Biochemist: The target is 2-amino-4-hydroxy-6-hydroxymethyldihydropteridine pyrophosphokinase: MPRAYLGLGTNLGDRAANLGEAIAALGDVLRIEEVSTVWETAPLYVTDQPAFLNMALAGETTLAPLALLDRLKDLENRLGRVASVRYGPRLIDLDILLYDDVVMDGDRLTLPHPRLAERRFALAPLAEIAATLIHPVSGRTIASLLAALPDDGDIRPVALASAFPKAL

The starting design is a 74-residue minibinder: SLYEKQLKLAKEMLKELMEKPEEKYQEEITEKYYEKFKKIIKEAEKETGEKYDLQLAVVKVGDRFMVIVNAKKR

A model of the two together, with the target as the first chain:
């Protein structure tokens, strides 16, 4: 079965609860096998936005990439939008970071995620569960991609204990 | 480190929640671990001069728990 690697992000409402509800709902979409710790990001620019909580998870799915995307978009909509505004802020962001070694550049989906290699907030949690995974475009491991980014203190780990397994 | 102390606390709390999963024990366990967290942070504040806001959350997802322990700098 295909293996998908997902990024989760939230900066509104009860951020911890948003992650928990998302993980529970994702159990209908893939068989979750590994869950990272949670990372808190600082706003990189002066803003009024609350800090994000970010995490990664991995699991097996029977869904093809575009079908998986459709299910994730449906979950984002059901789990948190302001009811009166279709394009208003959402409580949870769900991204496909990688899907096996699939490389695609479609109108609706680019795999691997086009900005994965630039984002410490995605690479750090992903490296906890998939450090040796090869990014199929760059040919580099997730650990190597993370090490290549400057560590400028833009993220910090949040202590989390859970019943979900994680690498190592 | 302060992170390592927070992680140890989260793991201990998770273990106790798993041993006594009934809802009637959750408030008692939460209060117990919040007091332990305050002590850890009081020591850290003395050592560093920093002040912290304390976040302790238990998230129940189906039959699984997640425990988050976060000392956020003021």
């Amino acid at each position: 079965m295909p293996r998908a690697y997902l990024g989760l992000g939230t900066n509104l409402g009860d951020r911890a609860a948003n992650l928990g509800e998302a993980i529970a709902a994702l159990g209908d979409v893939l068989r979750i096998e590994e869950v990272s710790t949670v990372w808190e990001t600082a706003p990189l620019y002066v803003t009024d936005q609350p800090a994000f909580l970010n995490m990664a998870l991995a699991g097996e799915t029977t869904l093809a990439p575009l079908a998986l995307l459709d299910r994730l978009k449906d979950l984002e909509n059901r789990l948190g939008r302001v009811a009166s505004v279709r394009y208003g802020p959402r409580l949870i962001d769900l991204d496909i970071l990688l899907y096996d070694d699939v490389v695609m550049d479609g109108d609706r989906l680019t795999l691997p995620h086009p900005r994965l290699a630039e984002r410490r907030f995605a690479l750090a949690p992903l490296a906890e569960i998939a450090a040796t995974l090869i990014h199929p475009v760059s040919g580099r491991t997730i650990a190597s991609l993370l090490a290549a980014l400057p560590d400028d203190g833009d993220i910090r780990p949040v202590a989390l204990a859970s019943a979900f397994p994680k690498a190592l | 480190s302060l992170y390592e102390k927070q992680l140890k606390l989260a793991k201990e709390m998770l273990k106790e929640l798993m041993e006594k999963p009934e809802e009637k024990y959750q408030e008692e366990i939460t209060e117990k671990y919040y007091e332990k967290f305050k002590k850890i942070i009081k020591e850290a504040e003395k050592e560093t001069g920093e002040k912290y806001d304390l976040q302790l959350a238990v998230v129940k997802v189906g039959d699984r728990f997640m425990v988050i322990v976060n000392a956020k700098k003021r």

Where do they meet?

Structural biologist: The binder's second strand pairs with the target's backbone at Ala159, Ala161 and Ala163, with its first helix alongside. Its first strand lies against the target helix bearing Ala16, Gly20 and Ala24. All structures and binding outcomes here are computed, not measured.

Biochemist: Binder Gln6, in the first helix, grazes target Ala159, while Pro21, in a loop, makes no lasting contact. If I swap glutamine 6 to methionine and proline 21 to serine, does binding go down?

Structural biologist: No, predicted binding goes up, and this becomes the working design. Met6 still grazes Ala159 and Ser21 stays clear, while binder Val69 now rests against Ala159. Neither swap can be credited alone.

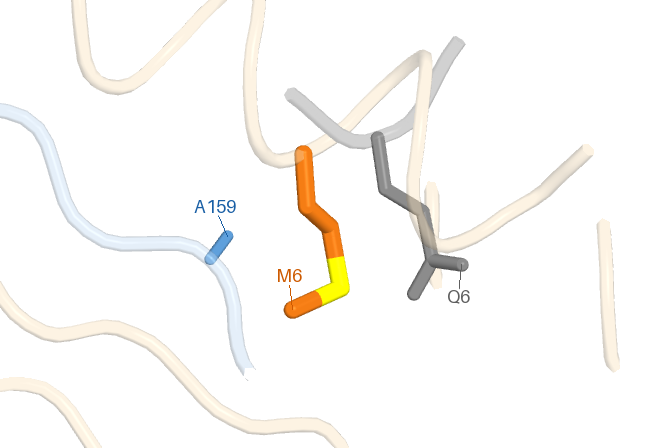
Glutamine 6 to methionine beside target Ala159, with the old side chain gray, the new orange and the target blue. Dashes in these pictures mark polar contacts in a single prediction; the text goes by what most predictions agree on, which may be fewer bonds.

Biochemist: In the second strand, Ile68 touches target Ala16 and Leu160, and Val69 pairs with Ala159. Would isoleucine 68 to tryptophan with valine 69 to phenylalanine be worth keeping?

Structural biologist: No, predicted binding declines sharply. The variant cannot be placed reliably, perhaps because the rings crowd the paired strands.

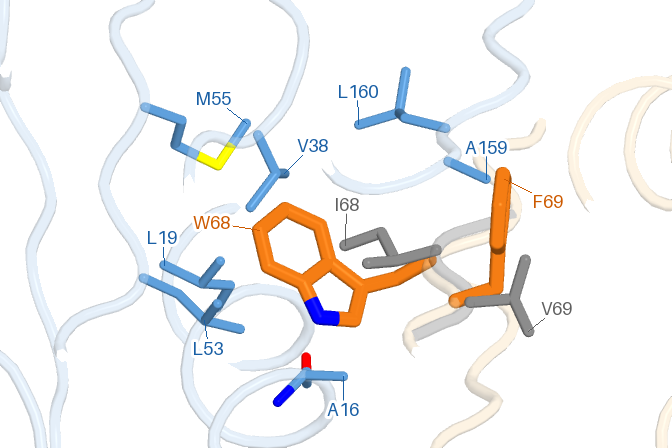
Isoleucine 68 to tryptophan and valine 69 to phenylalanine, overlaid on the earlier pose near target Ala16, Ala159 and Leu160.

Biochemist: Leu7, in the first helix, meets target Ala159; Val61, in the first strand, meets target Ile23 and Phe164. Is leucine 7 to phenylalanine with valine 61 to asparagine neutral?

Structural biologist: No, it's predicted to be very detrimental, leaving no dependable pose. A polar amide may suit that greasy patch poorly, though the ring could also be responsible.

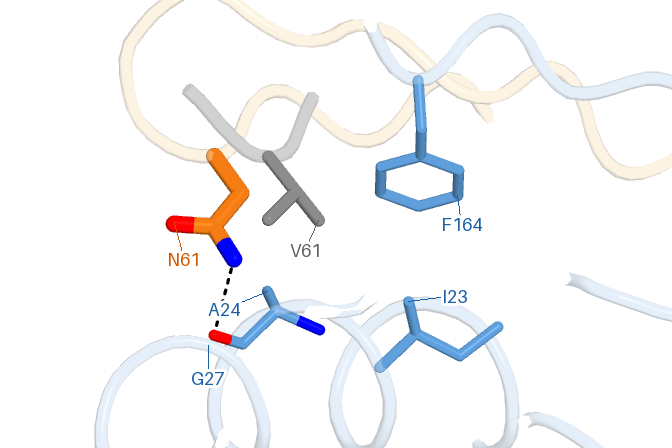
Valine 61 to asparagine near target Ile23, Ala24 and Phe164.

Biochemist: Gln55, in the first strand, skims the target from Gly13 to Ala16. Characterise the effect of glutamine 55 to glutamate.

Structural biologist: Strongly favourable: predicted binding improves greatly, and the swap is kept. Glu55 lies against target Arg15 and forms a salt bridge, which probably outweighs repulsion from target Asp14.

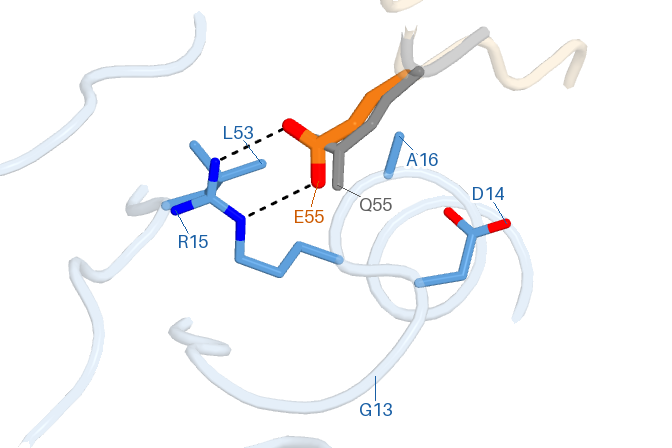
Glutamine 55 to glutamate near target Asp14 and Arg15.

Biochemist: With Glu55 bridging to target Arg15 and Val69 against target Ala159, if I introduce glutamate 55 to tyrosine and valine 69 to tryptophan, does binding go down?

Structural biologist: Yes, it's predicted to drop steeply, with no trustworthy placement. Tyrosine lacks the bridging charge, and tryptophan may disturb the strand pairing.

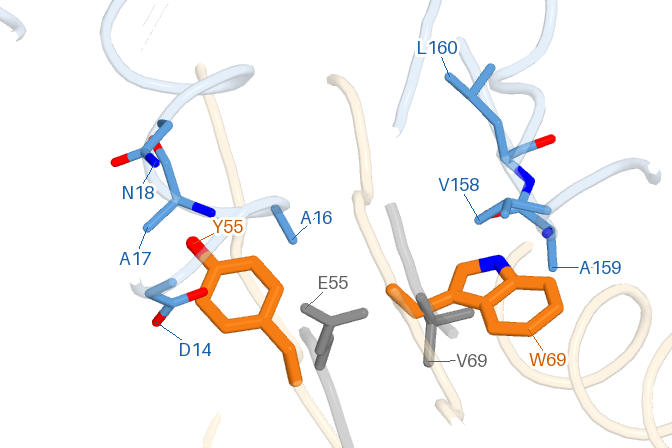
Glutamate 55 to tyrosine and valine 69 to tryptophan, overlaid on the earlier pose near target Asp14, Ala16 and Ala159.

Biochemist: Ile40, in the binder's second helix, has no regular target partner. Would isoleucine 40 to leucine be worth keeping?

Structural biologist: Not especially; predicted binding barely changes, so Ile40 stays. Leucine finds no partner either, which likely explains it.

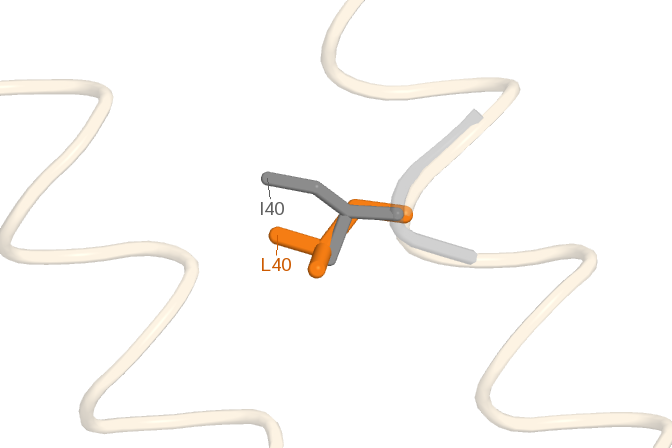
Isoleucine 40 to leucine, with no target residue close enough to draw.

Biochemist: Binder Leu7 and Val69 both touch target Ala159. Is leucine 7 to tryptophan with valine 69 to tryptophan neutral?

Structural biologist: No, modelled binding is far worse. Trp7 shifts to target Leu160, and Trp69 touches Ala159 without the backbone hydrogen bond. Binder Tyr3 loses target Pro157 and Val158, and binder Val61 loses Phe164. The added bulk seems to pry the interface out of position.

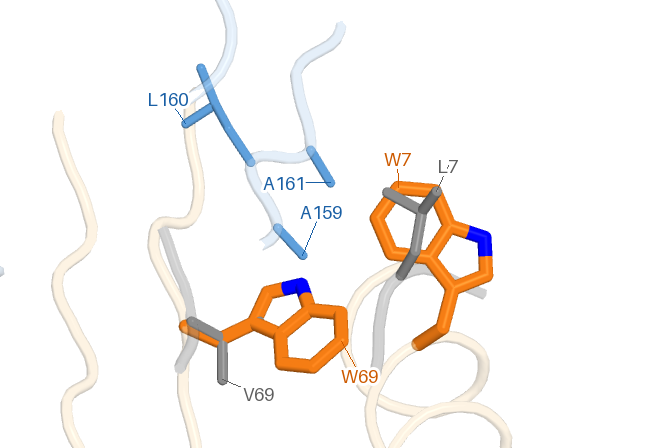
Leucine 7 to tryptophan and valine 69 to tryptophan near target Ala159 and Leu160.

Biochemist: Met66, in the second strand, nestles among target Ile23, Val35, Leu160, Ser162 and Phe164; Glu31, in the second helix, lacks stable contacts. Characterise glutamate 31 to lysine with methionine 66 to leucine.

Structural biologist: Favourable: predicted binding improves, and both join the working design. Leu66 keeps the same neighbours and Lys31 stays clear. Binder Asn70 gains a hydrogen bond to target Glu40, while Val69 loses its packing against target Ala159. Less flexible leucine may fit the pocket better, but its contribution isn't isolated.

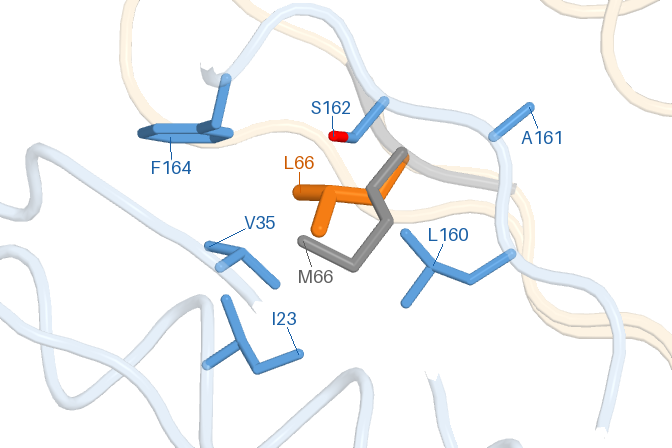
Methionine 66 to leucine among target Ile23, Val35, Leu160 and Phe164.

Biochemist: Next door, binder Val67 hydrogen-bonds to target Ala161, backbone to backbone. If I introduce valine 67 to leucine, does binding go down?

Structural biologist: Yes, predicted binding drops. The backbone bond survives, but Asn70 loses its bond to target Glu40. Valine branches near the backbone and may support the strand better.

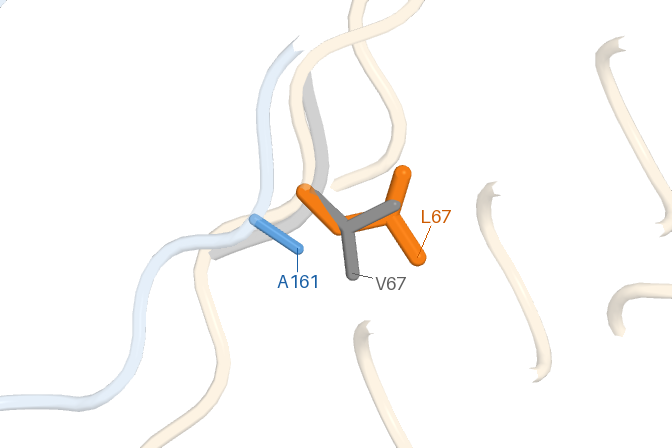
Valine 67 to leucine beside target Ala161.

Biochemist: Ala57, in the first strand, sits against target Ala16, and Val67 pairs with target Ala161. Would alanine 57 to serine with valine 67 to tryptophan be worth keeping?

Structural biologist: No, expected binding declines severely, and no convincing complex emerges. Either a hydroxyl in a nonpolar contact or bulk on the pairing strand could be responsible.

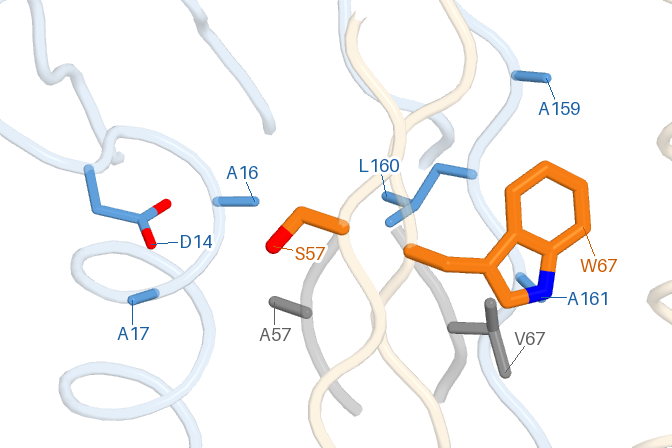
Alanine 57 to serine and valine 67 to tryptophan near target Ala16 and Ala161.

Biochemist: Glu55 still bridges to target Arg15, now with target Glu40 nearby. Is glutamate 55 to serine neutral?

Structural biologist: No, it's highly detrimental in the prediction, and the pose becomes uncertain. Serine is short and uncharged, so this lone swap suggests the salt bridge matters.

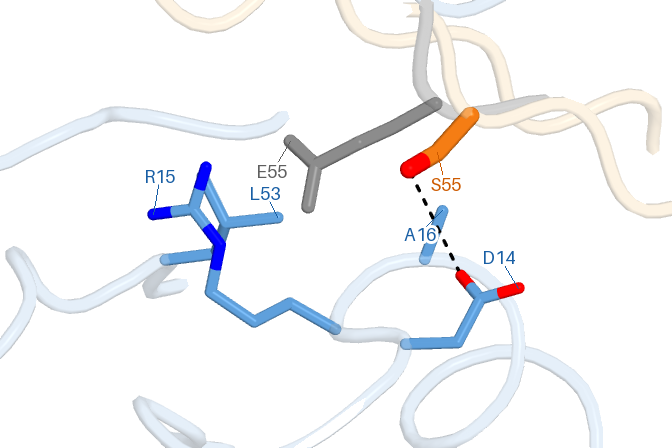
Glutamate 55 to serine near target Asp14 and Arg15.

Biochemist: In the second strand, Phe65 pairs with the backbone of target Ala163, and Leu66 fills the hydrophobic pocket. Characterise phenylalanine 65 to serine with leucine 66 to alanine.

Structural biologist: Unfavourable: predicted binding suffers. Ser65 keeps the backbone bond, but Ala66 reaches only target Ser162. Binder Arg64 loses Ala163, although Ala71 gains a backbone hydrogen bond to target Arg156. The emptied pocket is a plausible cause.

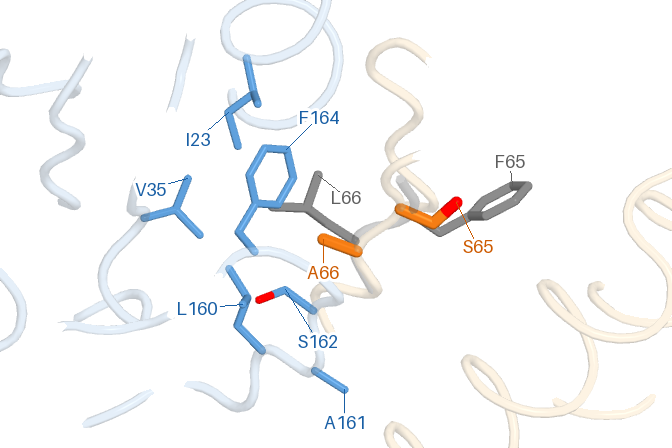
Phenylalanine 65 to serine and leucine 66 to alanine near target Ile23, Val35 and Ser162.

Biochemist: Given that Phe65 holds target Ala163 through its backbone, is phenylalanine 65 to glutamine alone neutral?

Structural biologist: Yes, it's predicted to be neutral, and Phe65 stays. The backbone bond persists, so the ring appears dispensable. Asn70 loses its bond to target Glu40 here too, suggesting that bond isn't decisive.

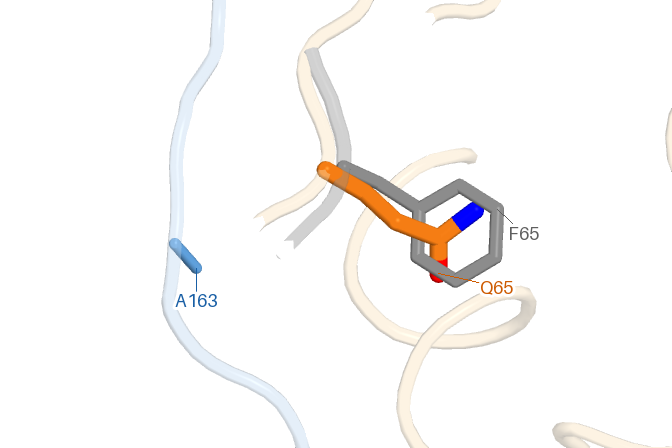
Phenylalanine 65 to glutamine beside target Ala163.

Biochemist: Ala10, in the first helix, just brushes target Ala161. If I introduce alanine 10 to tyrosine, does binding go down?

Structural biologist: Yes, computed binding drops a long way. Tyr10 reaches target Leu160, Ser162 and Ala163, hydrogen-bonding to the last one's backbone, and other contacts appear. But binder Tyr3 loses Pro157 and Val158, and binder Leu7 trades Ala159 for Leu160. The ring may wedge the helix out of its seat.

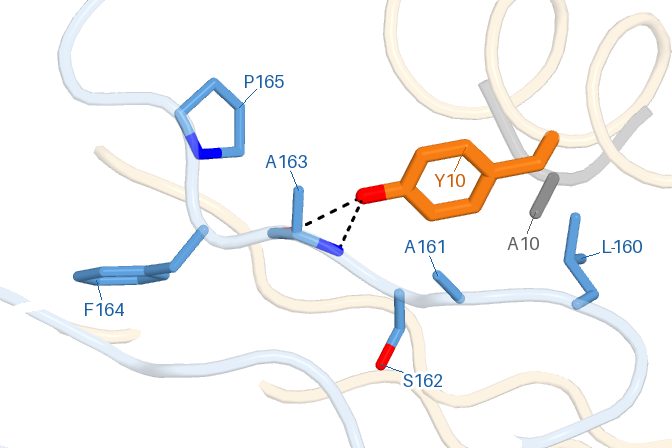
Alanine 10 to tyrosine near target Leu160, Ser162 and Ala163.

Biochemist: Further along that helix, Glu16 has no consistent contact and Met18 touches target Ala163. Would glutamate 16 to lysine with methionine 18 to glutamate be worth keeping?

Structural biologist: Not especially; predicted binding hardly moves, and neither is kept. Lys16 stays clear and Glu18 only skims Ala163, so that contact looks peripheral.

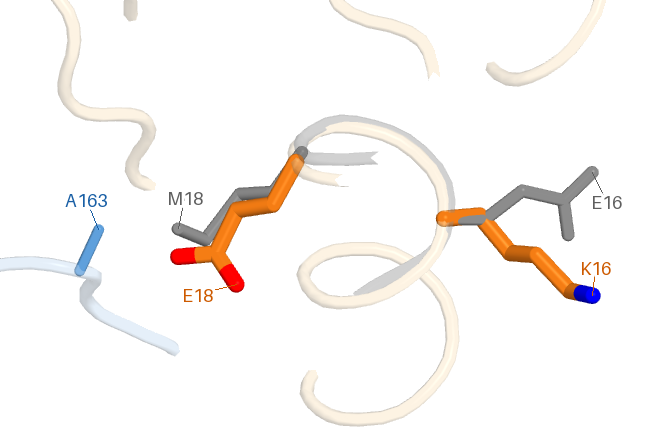
Glutamate 16 to lysine and methionine 18 to glutamate, shown with target Ala163.

Biochemist: Leu66 occupies its pocket, and Lys73, on the same strand, sits near the similarly charged target Arg156. Is leucine 66 to tyrosine with lysine 73 to glutamate neutral?

Structural biologist: Yes, neutral as modelled, so the working design stands. Tyr66 retains target Ile23, Val35 and Ser162 but loses Leu160 and Phe164. Glu73 sheds the repulsion and meets target Pro43, while binder Leu14, Val61 and Ile68 gain contacts. Gains and losses may cancel.

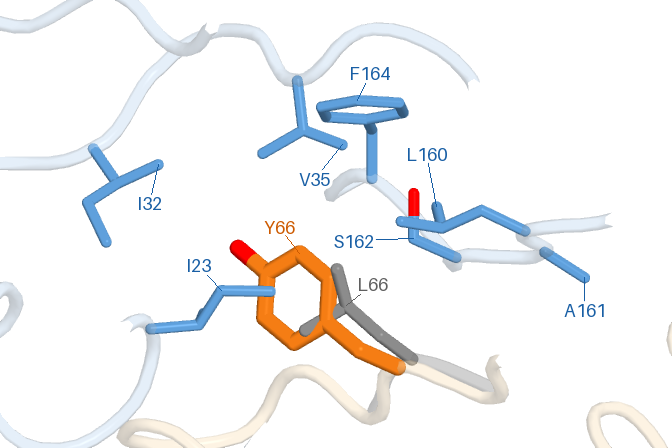
Leucine 66 to tyrosine among target Ile23, Val35, Leu160 and Phe164.

Biochemist: Binder Ala57 still rests on target Ala16. Characterise alanine 57 to glycine.

Structural biologist: Unfavourable: expected binding suffers. Gly57 only grazes target Ala16 and Ala17. Binder Glu55 gains a bond to the backbone of Arg15 and Ile68 reaches Ala16, while Asn70 loses target Glu40. Removing the methyl probably costs packing and loosens the strand.

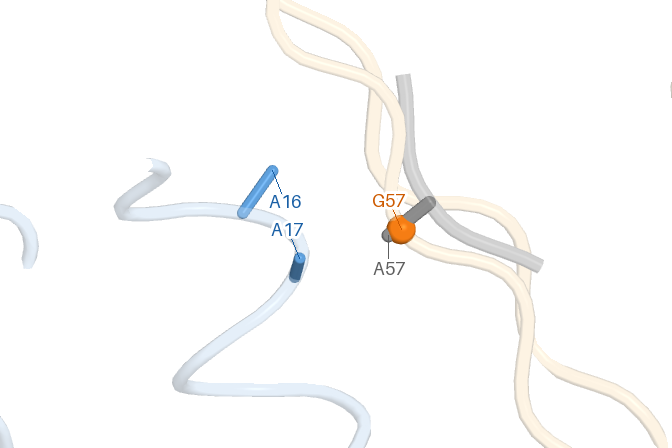
Alanine 57 to glycine near target Ala16 and Ala17.

Biochemist: Which design comes out best overall?

Structural biologist: The one carrying glutamine 6 to methionine, proline 21 to serine, glutamate 31 to lysine, glutamine 55 to glutamate and methionine 66 to leucine. Its interface is confidently modelled, and its predicted binding is far better than the starting design's. Its sequence is: SLYEKMLKLAKEMLKELMEKSEEKYQEEITKKYYEKFKKIIKEAEKETGEKYDLELAVVKVGDRFLVIVNAKKR

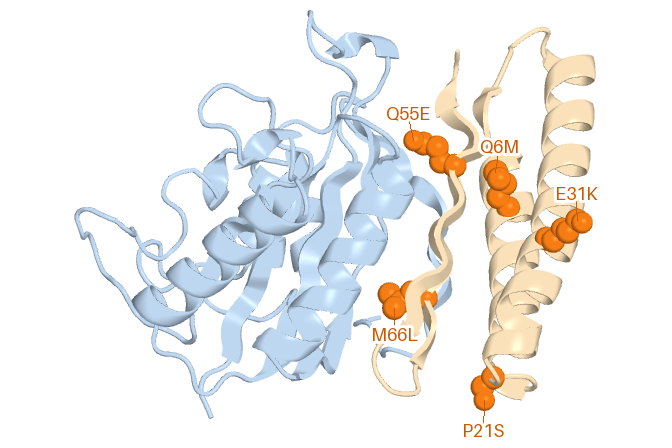
The final complex, with the target pale blue, the binder pale orange and side chains differing from the start as orange spheres.

Biochemist: So what does this target want from a binder?

Structural biologist: The predictions favour a strand whose positions 65, 67 and 69 pair with target Ala163, Ala161 and Ala159, with valine at 67 and 69 and more freedom at 65. They favour glutamate at 55 facing target Arg15, the clearest single gain, and a substantial hydrophobic side chain such as leucine at 66. Compact nonpolar residues at 57, 59 and 61, together with Ile68, cover the target helix, while binder Tyr3 and Leu7 cover the target strand.

They argue against removing the charge at 55, trimming 57 to glycine or putting a large ring at 10. Aromatics at 7 and 67 to 69, asparagine at 61 and alanine at 66 also look best avoided, though each appears only alongside another swap.